User: The target is prefoldin subunit 6 from Saccharomycetales.

Target sequence: MSDLAAAYQALQSELEVLVIARQKLETQLQENKIVSEEFSELKEDTQVYKLTGNVLLPVEQSEANSNVAKRLEFIQTEIGRCENNLKAKQQEQEKLRAELIKLRGAQ

Starting nanobody, numbered sequentially along the chain: AVQLQASGGGFVQPGGSLRLSCAASGFTFSLYSMGWFRQAPGKEREFVSAIRPSDGETYYADSVKGRFTISRDNSKNTVYLQMNSLRAEDTATYYCAALFRGSDGSYLPVYWGQGTQVTVSS

Predicted complex (target, then binder):
């Protein structure tokens, strides 16, 4: 009884963390899409730089565009991982809920 | 069109203070990190400070830590640099920039202002 209820509560806490993490990633995705669209409208002759530590180094616009695209792809991948984990935990939680109900009803 | 208009530079004695402003338009200011850079004659442009949009976290070059404070006001599309305890070595043209944060955590300055001159001399 107490072991099953403790497992349910732990799973509830994990689900809450995952929901928050997904929302943060979705917000980051939308913000990065807006910035990426603005970045793609740079004029061809605009010199772009990369700040590494305290040093500015010139970079080609194609490298900068690739860096932006990789950022978006990373966020999208992380959302997918979070959604899969969330689905699995929700299914596990439903199983535990059903078991708790059965134990109470057996009284 | 994108514009970054830096102002507030001037002549000041060592130990003095200046406050720089950079007014932005033509892009979604609240979503960009904003930064200050400087370039002294005959030297390469160097990083001074940056501020992130979402959490307002600030970064400083070691040479200005404790003396300079970056801030932003998203309602005015403006980034500021409060410069205290100025030294002769701070003499430079100061540029503001809009920064994109890359996948490796680096910053890509994508829009630049025209700069404002700061001269520190006795």
């Amino acid at each position: 009884m107490s072991d099953l209820a403790a497992a349910y509560q732990a799973l509830q806490s994990e689900l809450e963390v995952l929901v928050i993490a997904r929302q943060k990633l979705e917000t980051q995705l939308q913000e990065n899409k807006i910035v990426s669209e603005e970045f793609s409208e740079l004029k061809e002759d605009t010199q772009v730089y990369k700040l590494t530590g305290n040093v500015l180094l010139p970079v080609e616009q194609s490298e900068a565009n690739s860096n932006v695209a990789k950022r978006l792809e990373f966020i999208q991948t992380e959302i997918g991982r979070c959604e899969n984990n969330l689905k699995a935990k929700q299914q596990e939680q439903e199983k535990l809920r059903a078991e708790l109900i059965k134990l109470r009803g057996a009284q | 069109a994108v514009q970054l208009q830096a102002s507030g530079g001037g002549f000041v004695q060592p130990g003095g203070s200046l406050r720089l402003s950079c007014a932005a338009s033509g892009f979604t200011f609240s979503l960009y990190s904003m930064g200050w850079f400087r370039q002294a004659p005959g030297k390469e442009r160097e990083f001074v400070s940056a501020i992130r949009p979402s959490d307002g976290e600030t970064y400083y070059a070691d040479s200005v830590k404790g003396r300079f404070t970056i801030s932003r006001d998203n309602s005015k599309n403006t980034v500021y640099l409060q410069m205290n305890s100025l030294r002769a070595e701070d003499t430079a043209t100061y540029y503001c920039a809009a920064l994109f944060r890359g996948s490796d955590g680096s910053y890509l300055p994508v829009y630049w202002g025209q700069g404002t001159q700061v001269t520190v001399s006795s």

Reply: Every structure and binding outcome discussed here is predicted by computation, and none is measured.

User: Does the nanobody substitution S103->N improve binding over the starting design?

Reply: No, predicted binding is on a par. In CDR3, asparagine keeps the backbone hydrogen bond to target N67 and still rests against K70 and R71, but lacks serine's additional hydrogen bond to N67. That bond appears dispensable. The starting design remains the current lead.

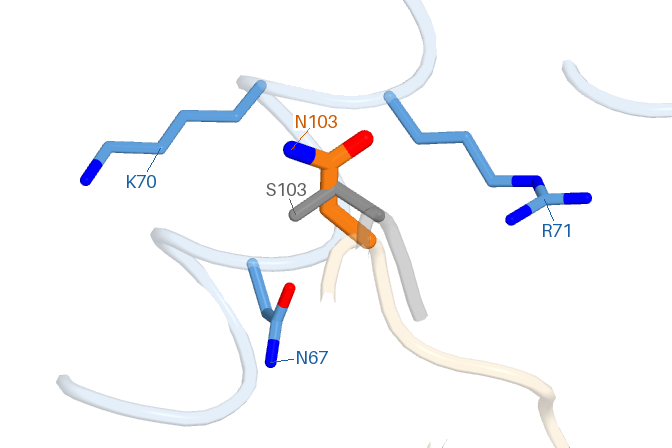
S103->N beside target N67, K70 and R71, with the old side chain gray, the new one orange and target residues blue. Each close-up shows one of several predicted models, with close polar atoms joined by dashes; a bond that most other predictions lack is treated as absent in the text.

User: True or false: compared with the current lead, D104->I changes binding very little.

Reply: False; predicted binding improves. This CDR3 aspartate forms a salt bridge with target K50, whereas isoleucine finds no steady partner. Nearby, binder S106 gains a hydrogen bond to target N67 and binder R101 settles against target R71, while binder S103 loses its packing. The loop may be rearranging, but the contacts do not clearly explain the gain. This mutant becomes the current lead.

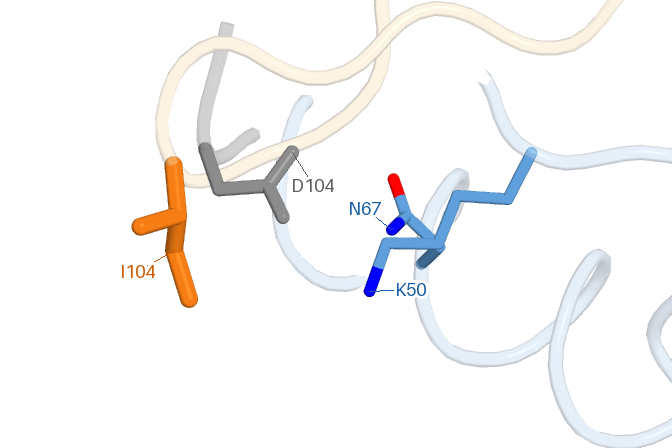
D104->I with target K50 and N67.

User: Is the mutant with L31->T and P109->A a stronger binder?

Reply: No, it is predicted to bind about as well. In CDR1, the shorter threonine still touches target E31 and I34 but no longer reaches V35. In CDR3, alanine exchanges proline's packing against target Y49, K50 and L56 for a backbone hydrogen bond with Y49. Their separate effects cannot be read from this pair, and the current lead stays.

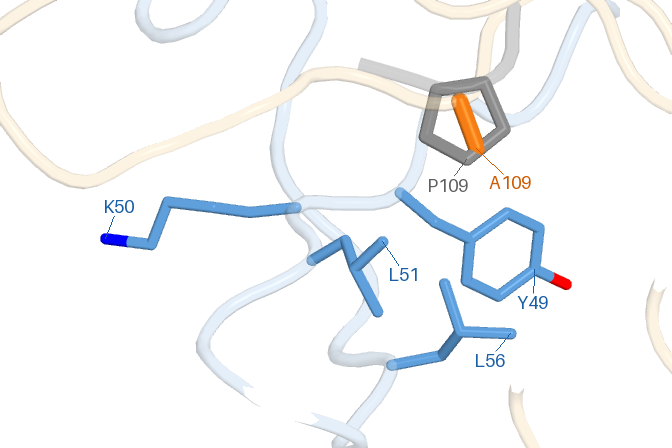
P109->A with target Y49, K50, L51 and L56.

User: Judge the G102->D mutant: does binding drop?

Reply: Yes, it drops in the prediction. This CDR3 glycine only grazes target N67 and R71, and the mutant has no reliable pose from which to read new contacts. The loop may need glycine's small size or backbone freedom, and glycine is kept.

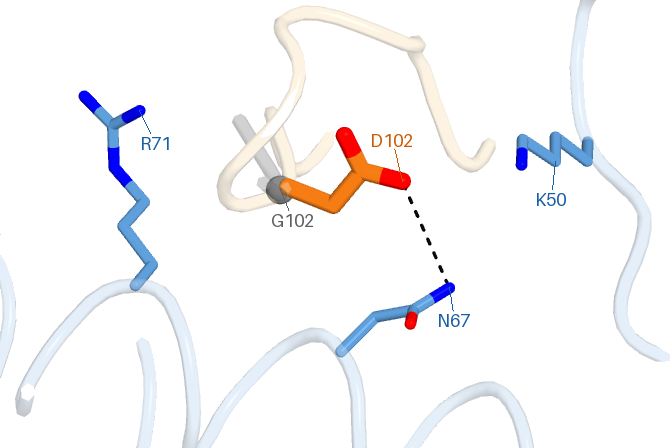
G102->D with target K50, N67 and R71.

User: Is the mutant with F100->D and L108->Y worth synthesizing if my goal is tighter binding?

Reply: No, it is predicted to bind far worse, and is set aside. In the current lead's CDR3, F100 lies against target V35 and V68, and L108 against target K50, A64 and N67. The mutant cannot be placed with confidence. A charge between nonpolar valines is probably costly, and tyrosine may crowd leucine's site, but neither substitution can be blamed alone.

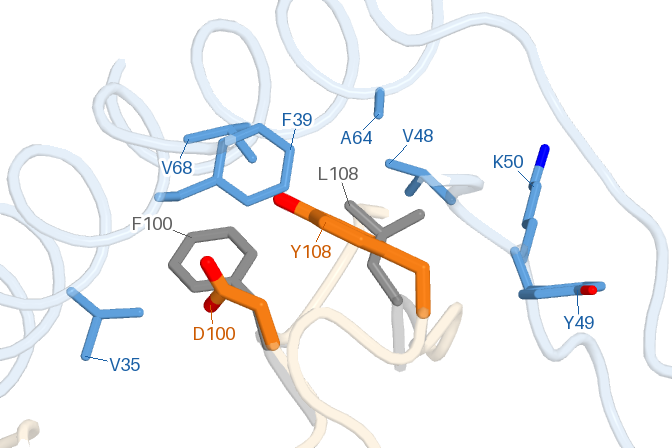
F100->D and L108->Y laid onto the current lead's pose, with target residues including V35, K50, A64 and V68.

User: What do L31->F and Y111->F do to the strength of the complex?

Reply: Nothing notable, as modelled. Binder F31 touches target E31, I34 and V35, just as leucine does. In CDR3, F111 stays against target L42 but, lacking the hydroxyl, loses the hydrogen bond to the backbone of target E38. The ring may matter more than that bond. Neither substitution is kept.

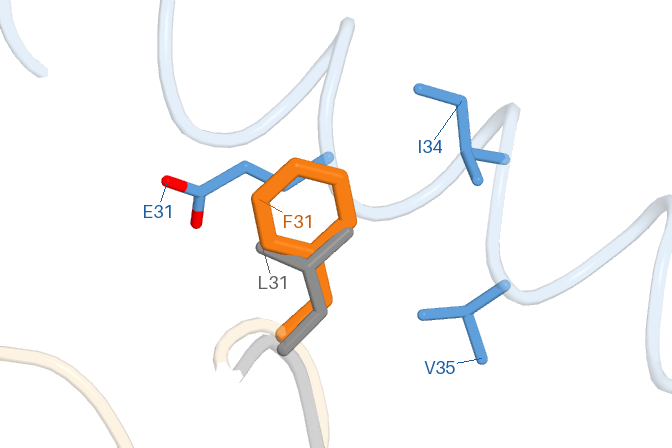
L31->F with target E31, I34 and V35.

User: Does G105->F with L108->I improve binding over the current lead?

Reply: No, predicted binding declines. Binder position 105 in CDR3 only brushes target L51, as either glycine or phenylalanine. Binder I108 keeps target A64 and picks up V48, but loses K50 and N67. Hydrogen bonds from binder S103 and S106 to target N67 also disappear, as does binder R101's packing against target R71. Either substitution could be shifting the loop off the helix, and both are dropped.

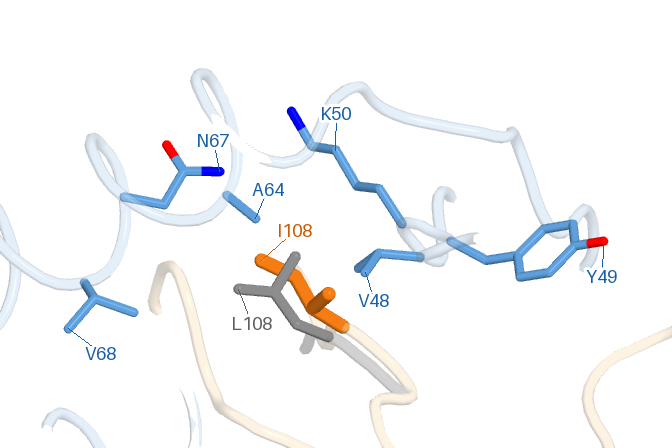
L108->I with target V48, Y49, K50, A64, N67 and V68.

User: True or false: L31->Y with S103->K changes binding very little.

Reply: False; predicted binding deteriorates. Binder L31 normally touches target E31, I34 and V35, and binder S103 makes a backbone hydrogen bond to target N67, but the mutant yields no trustworthy pose. Lysine might be repelled by target K70 and R71, though the tyrosine could also be responsible. The current lead stands.

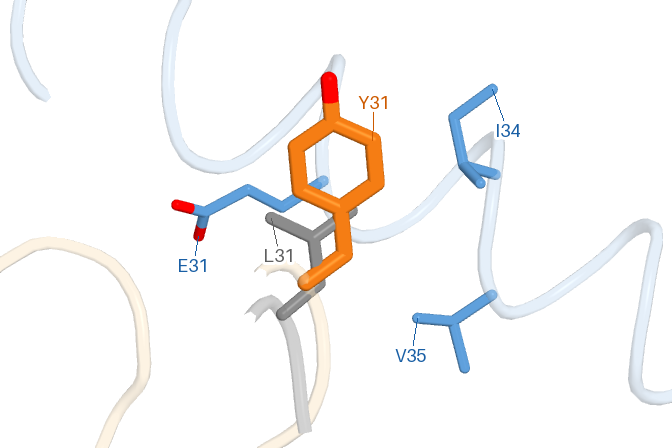
L31->Y with target E31, I34 and V35.

User: Is the mutant with P109->A alone a stronger binder?

Reply: Yes, it is predicted to be stronger. Proline's packing against target Y49, K50 and L56 again gives way to a backbone hydrogen bond with Y49. Alanine has the backbone NH that proline lacks, which plausibly lets it pair with this target strand. Binder I104 and L108 also gain contacts with target F74 and V48 respectively, while binder Y107 loses its packing against target L51. This mutant becomes the current lead, and suggests that L31->T cancels the benefit in the earlier pair.

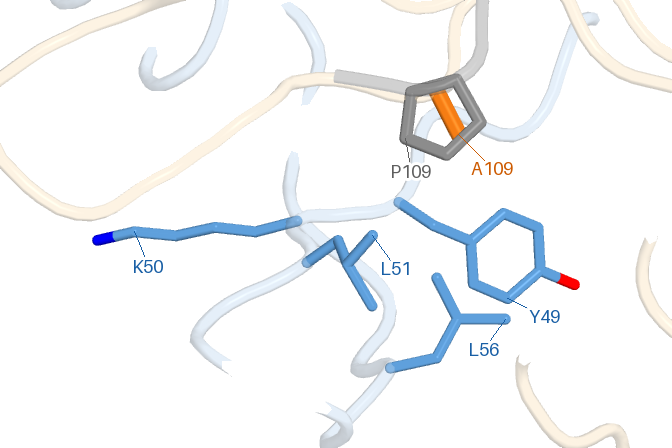
P109->A with target Y49, K50, L51 and L56.

User: Judge the G105->H mutant: does binding drop?

Reply: No, it is predicted to hold steady. Like glycine, histidine only skims target L51, T52 and G53. Binder S106 gains a contact with target T52, while binder S103 and L108 lose theirs with target N67. There seems to be room for a side chain here but little to gain, so glycine stays.

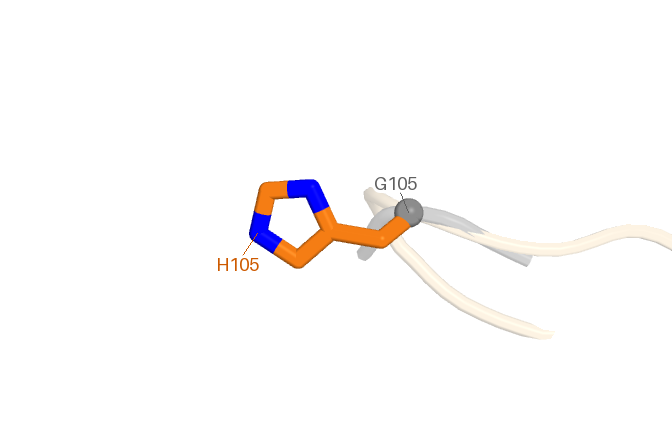
G105->H, with no target residue close enough to be drawn.

User: Is the mutant with L31->A and S103->F worth synthesizing for tighter binding?

Reply: Yes, the prediction makes it likely worth it. Binder F103 loses serine's side-chain hydrogen bond to target N67, keeps the backbone one, and lies against K70, R71 and F74. An aromatic ring suits both another ring and the long carbon stems of lysine and arginine. Binder A31 keeps target E31 and I34 but loses V35, while binder T28, Y32 and P53 gain packing along that helix. Either substitution may contribute, and both enter the current lead.

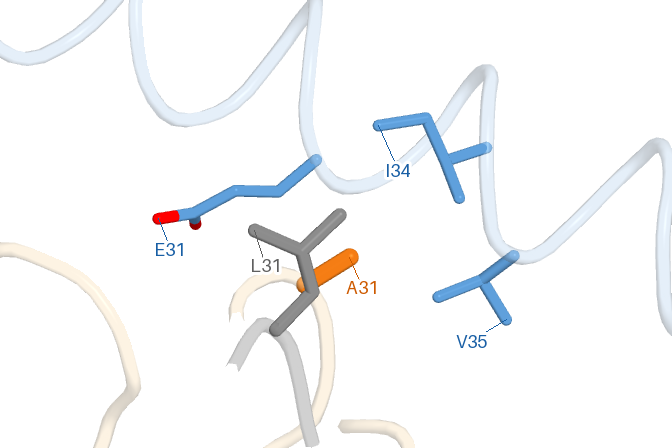
L31->A with target E31, I34 and V35.

User: What does S54->A do to the strength of the complex?

Reply: Nothing notable is predicted. This CDR2 serine hydrogen-bonds to target E31 through both backbone and side chain. Alanine retains only the backbone bond, so the hydroxyl seems to add little. The current lead keeps serine.

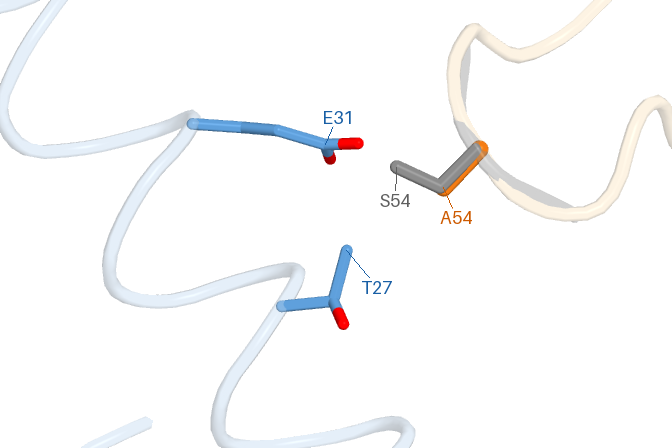
S54->A with target T27 and E31.

User: Does F103->L improve binding over the current lead?

Reply: No, computed binding is on a par. Leucine preserves the backbone hydrogen bond to target N67 and the contact with K70, but loses R71 and F74. A smaller nonpolar side chain apparently suffices, though phenylalanine stays.

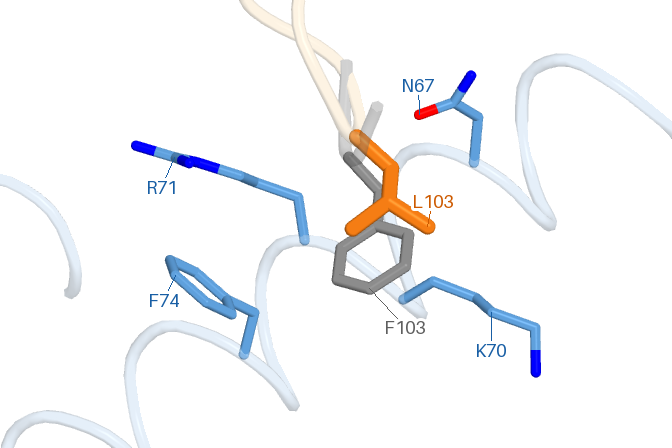
F103->L with target N67, K70, R71 and F74.

User: True or false: F103->W changes binding very little.

Reply: True, according to the prediction. Tryptophan holds the same backbone bond to target N67 and touches K70 and F74, but not R71. The larger ring brings no evident advantage and is not adopted.

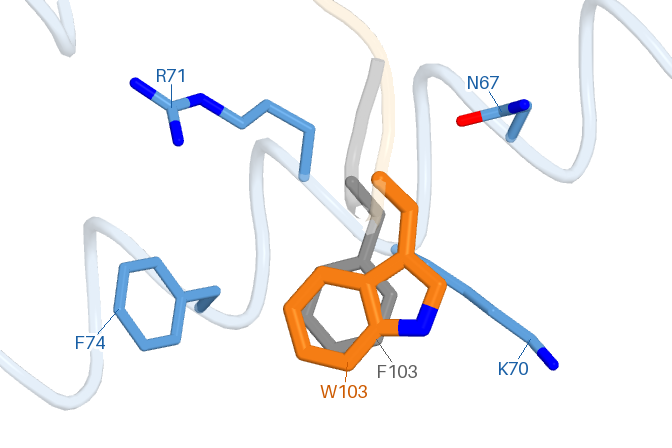
F103->W with target N67, K70, R71 and F74.

User: Is the S106->P mutant a stronger binder?

Reply: No, it is expected to bind about as well. Proline sits against target K50 as serine does, although binder L108 loses touch with target V48 and N67. CDR3 seems to tolerate a stiffer backbone here without benefiting, and the current lead is unchanged.

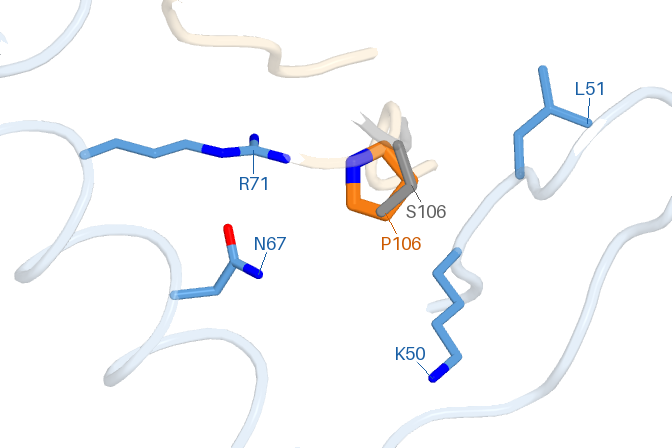
S106->P with target K50, L51, N67 and R71.

User: Judge the mutant with R101->F and I104->D: does binding drop?

Reply: No, predicted binding climbs. In CDR3, R101 holds a positive charge against target R71, and phenylalanine keeps the contact without the likely repulsion. Binder D104, replacing an isoleucine with no steady partner, restores the salt bridge to target K50 and hydrogen-bonds to N67. Since removing this aspartate helps in an earlier background, either its value depends on its neighbors or F101 supplies the gain. The pair cannot settle which, and both substitutions are kept.

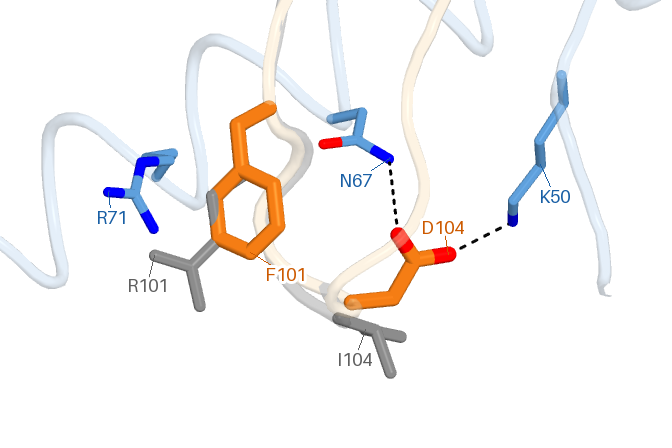
R101->F and I104->D with target K50, N67 and R71.

User: Which design ranks best overall, and what does this target want from a binder?

Reply: That last mutant ranks best and is predicted to bind far better than the start. It differs by L31->A, R101->F, S103->F and P109->A, with position 104 back at aspartate.

Its sequence: AVQLQASGGGFVQPGGSLRLSCAASGFTFSAYSMGWFRQAPGKEREFVSAIRPSDGETYYADSVKGRFTISRDNSKNTVYLQMNSLRAEDTATYYCAALFFGFDGSYLAVYWGQGTQVTVSS

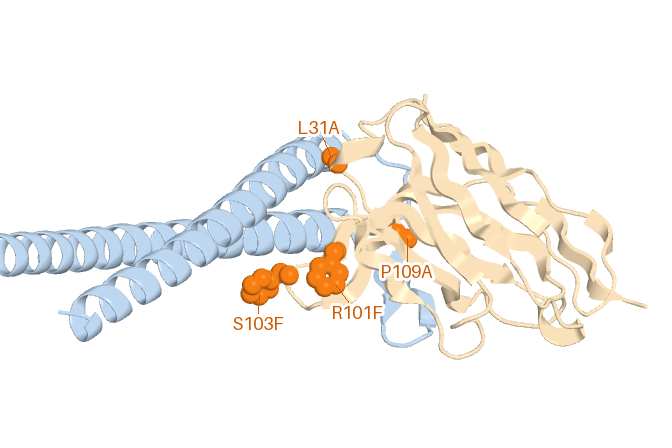
The whole final complex, with the target pale blue, the binder pale orange and side chains that differ from the start as orange spheres.

In the modelled complex, CDR3 carries much of the interface. Against the target's helices, the predictions favor nonpolar binder side chains: F100 on target V35 and V68, F101 beside target R71, L108 by target A64, and phenylalanine, leucine or tryptophan at 103 against target K70. Along the target's strand they favor backbone pairing, from binder Y107 to target L51 and binder A109 to target Y49, with alanine preferred to proline at 109. Binder D104 can pair with target K50, though that salt bridge is not essential.

Elsewhere, binder T28 and Y32 hydrogen-bond to target E38, and framework F37, R45, F47 and W112 cover target L51 and L56, although no mutant tests these positions. Binder position 31 accommodates alanine, leucine or phenylalanine, and the hydroxyls at 54 and 111 appear optional.

The predictions favor keeping glycine over aspartate at binder position 102. Less certainly, because the evidence comes from paired substitutions, they argue against a charge at 100, replacing L108, threonine at 31, and positive side chains facing target K70 and R71.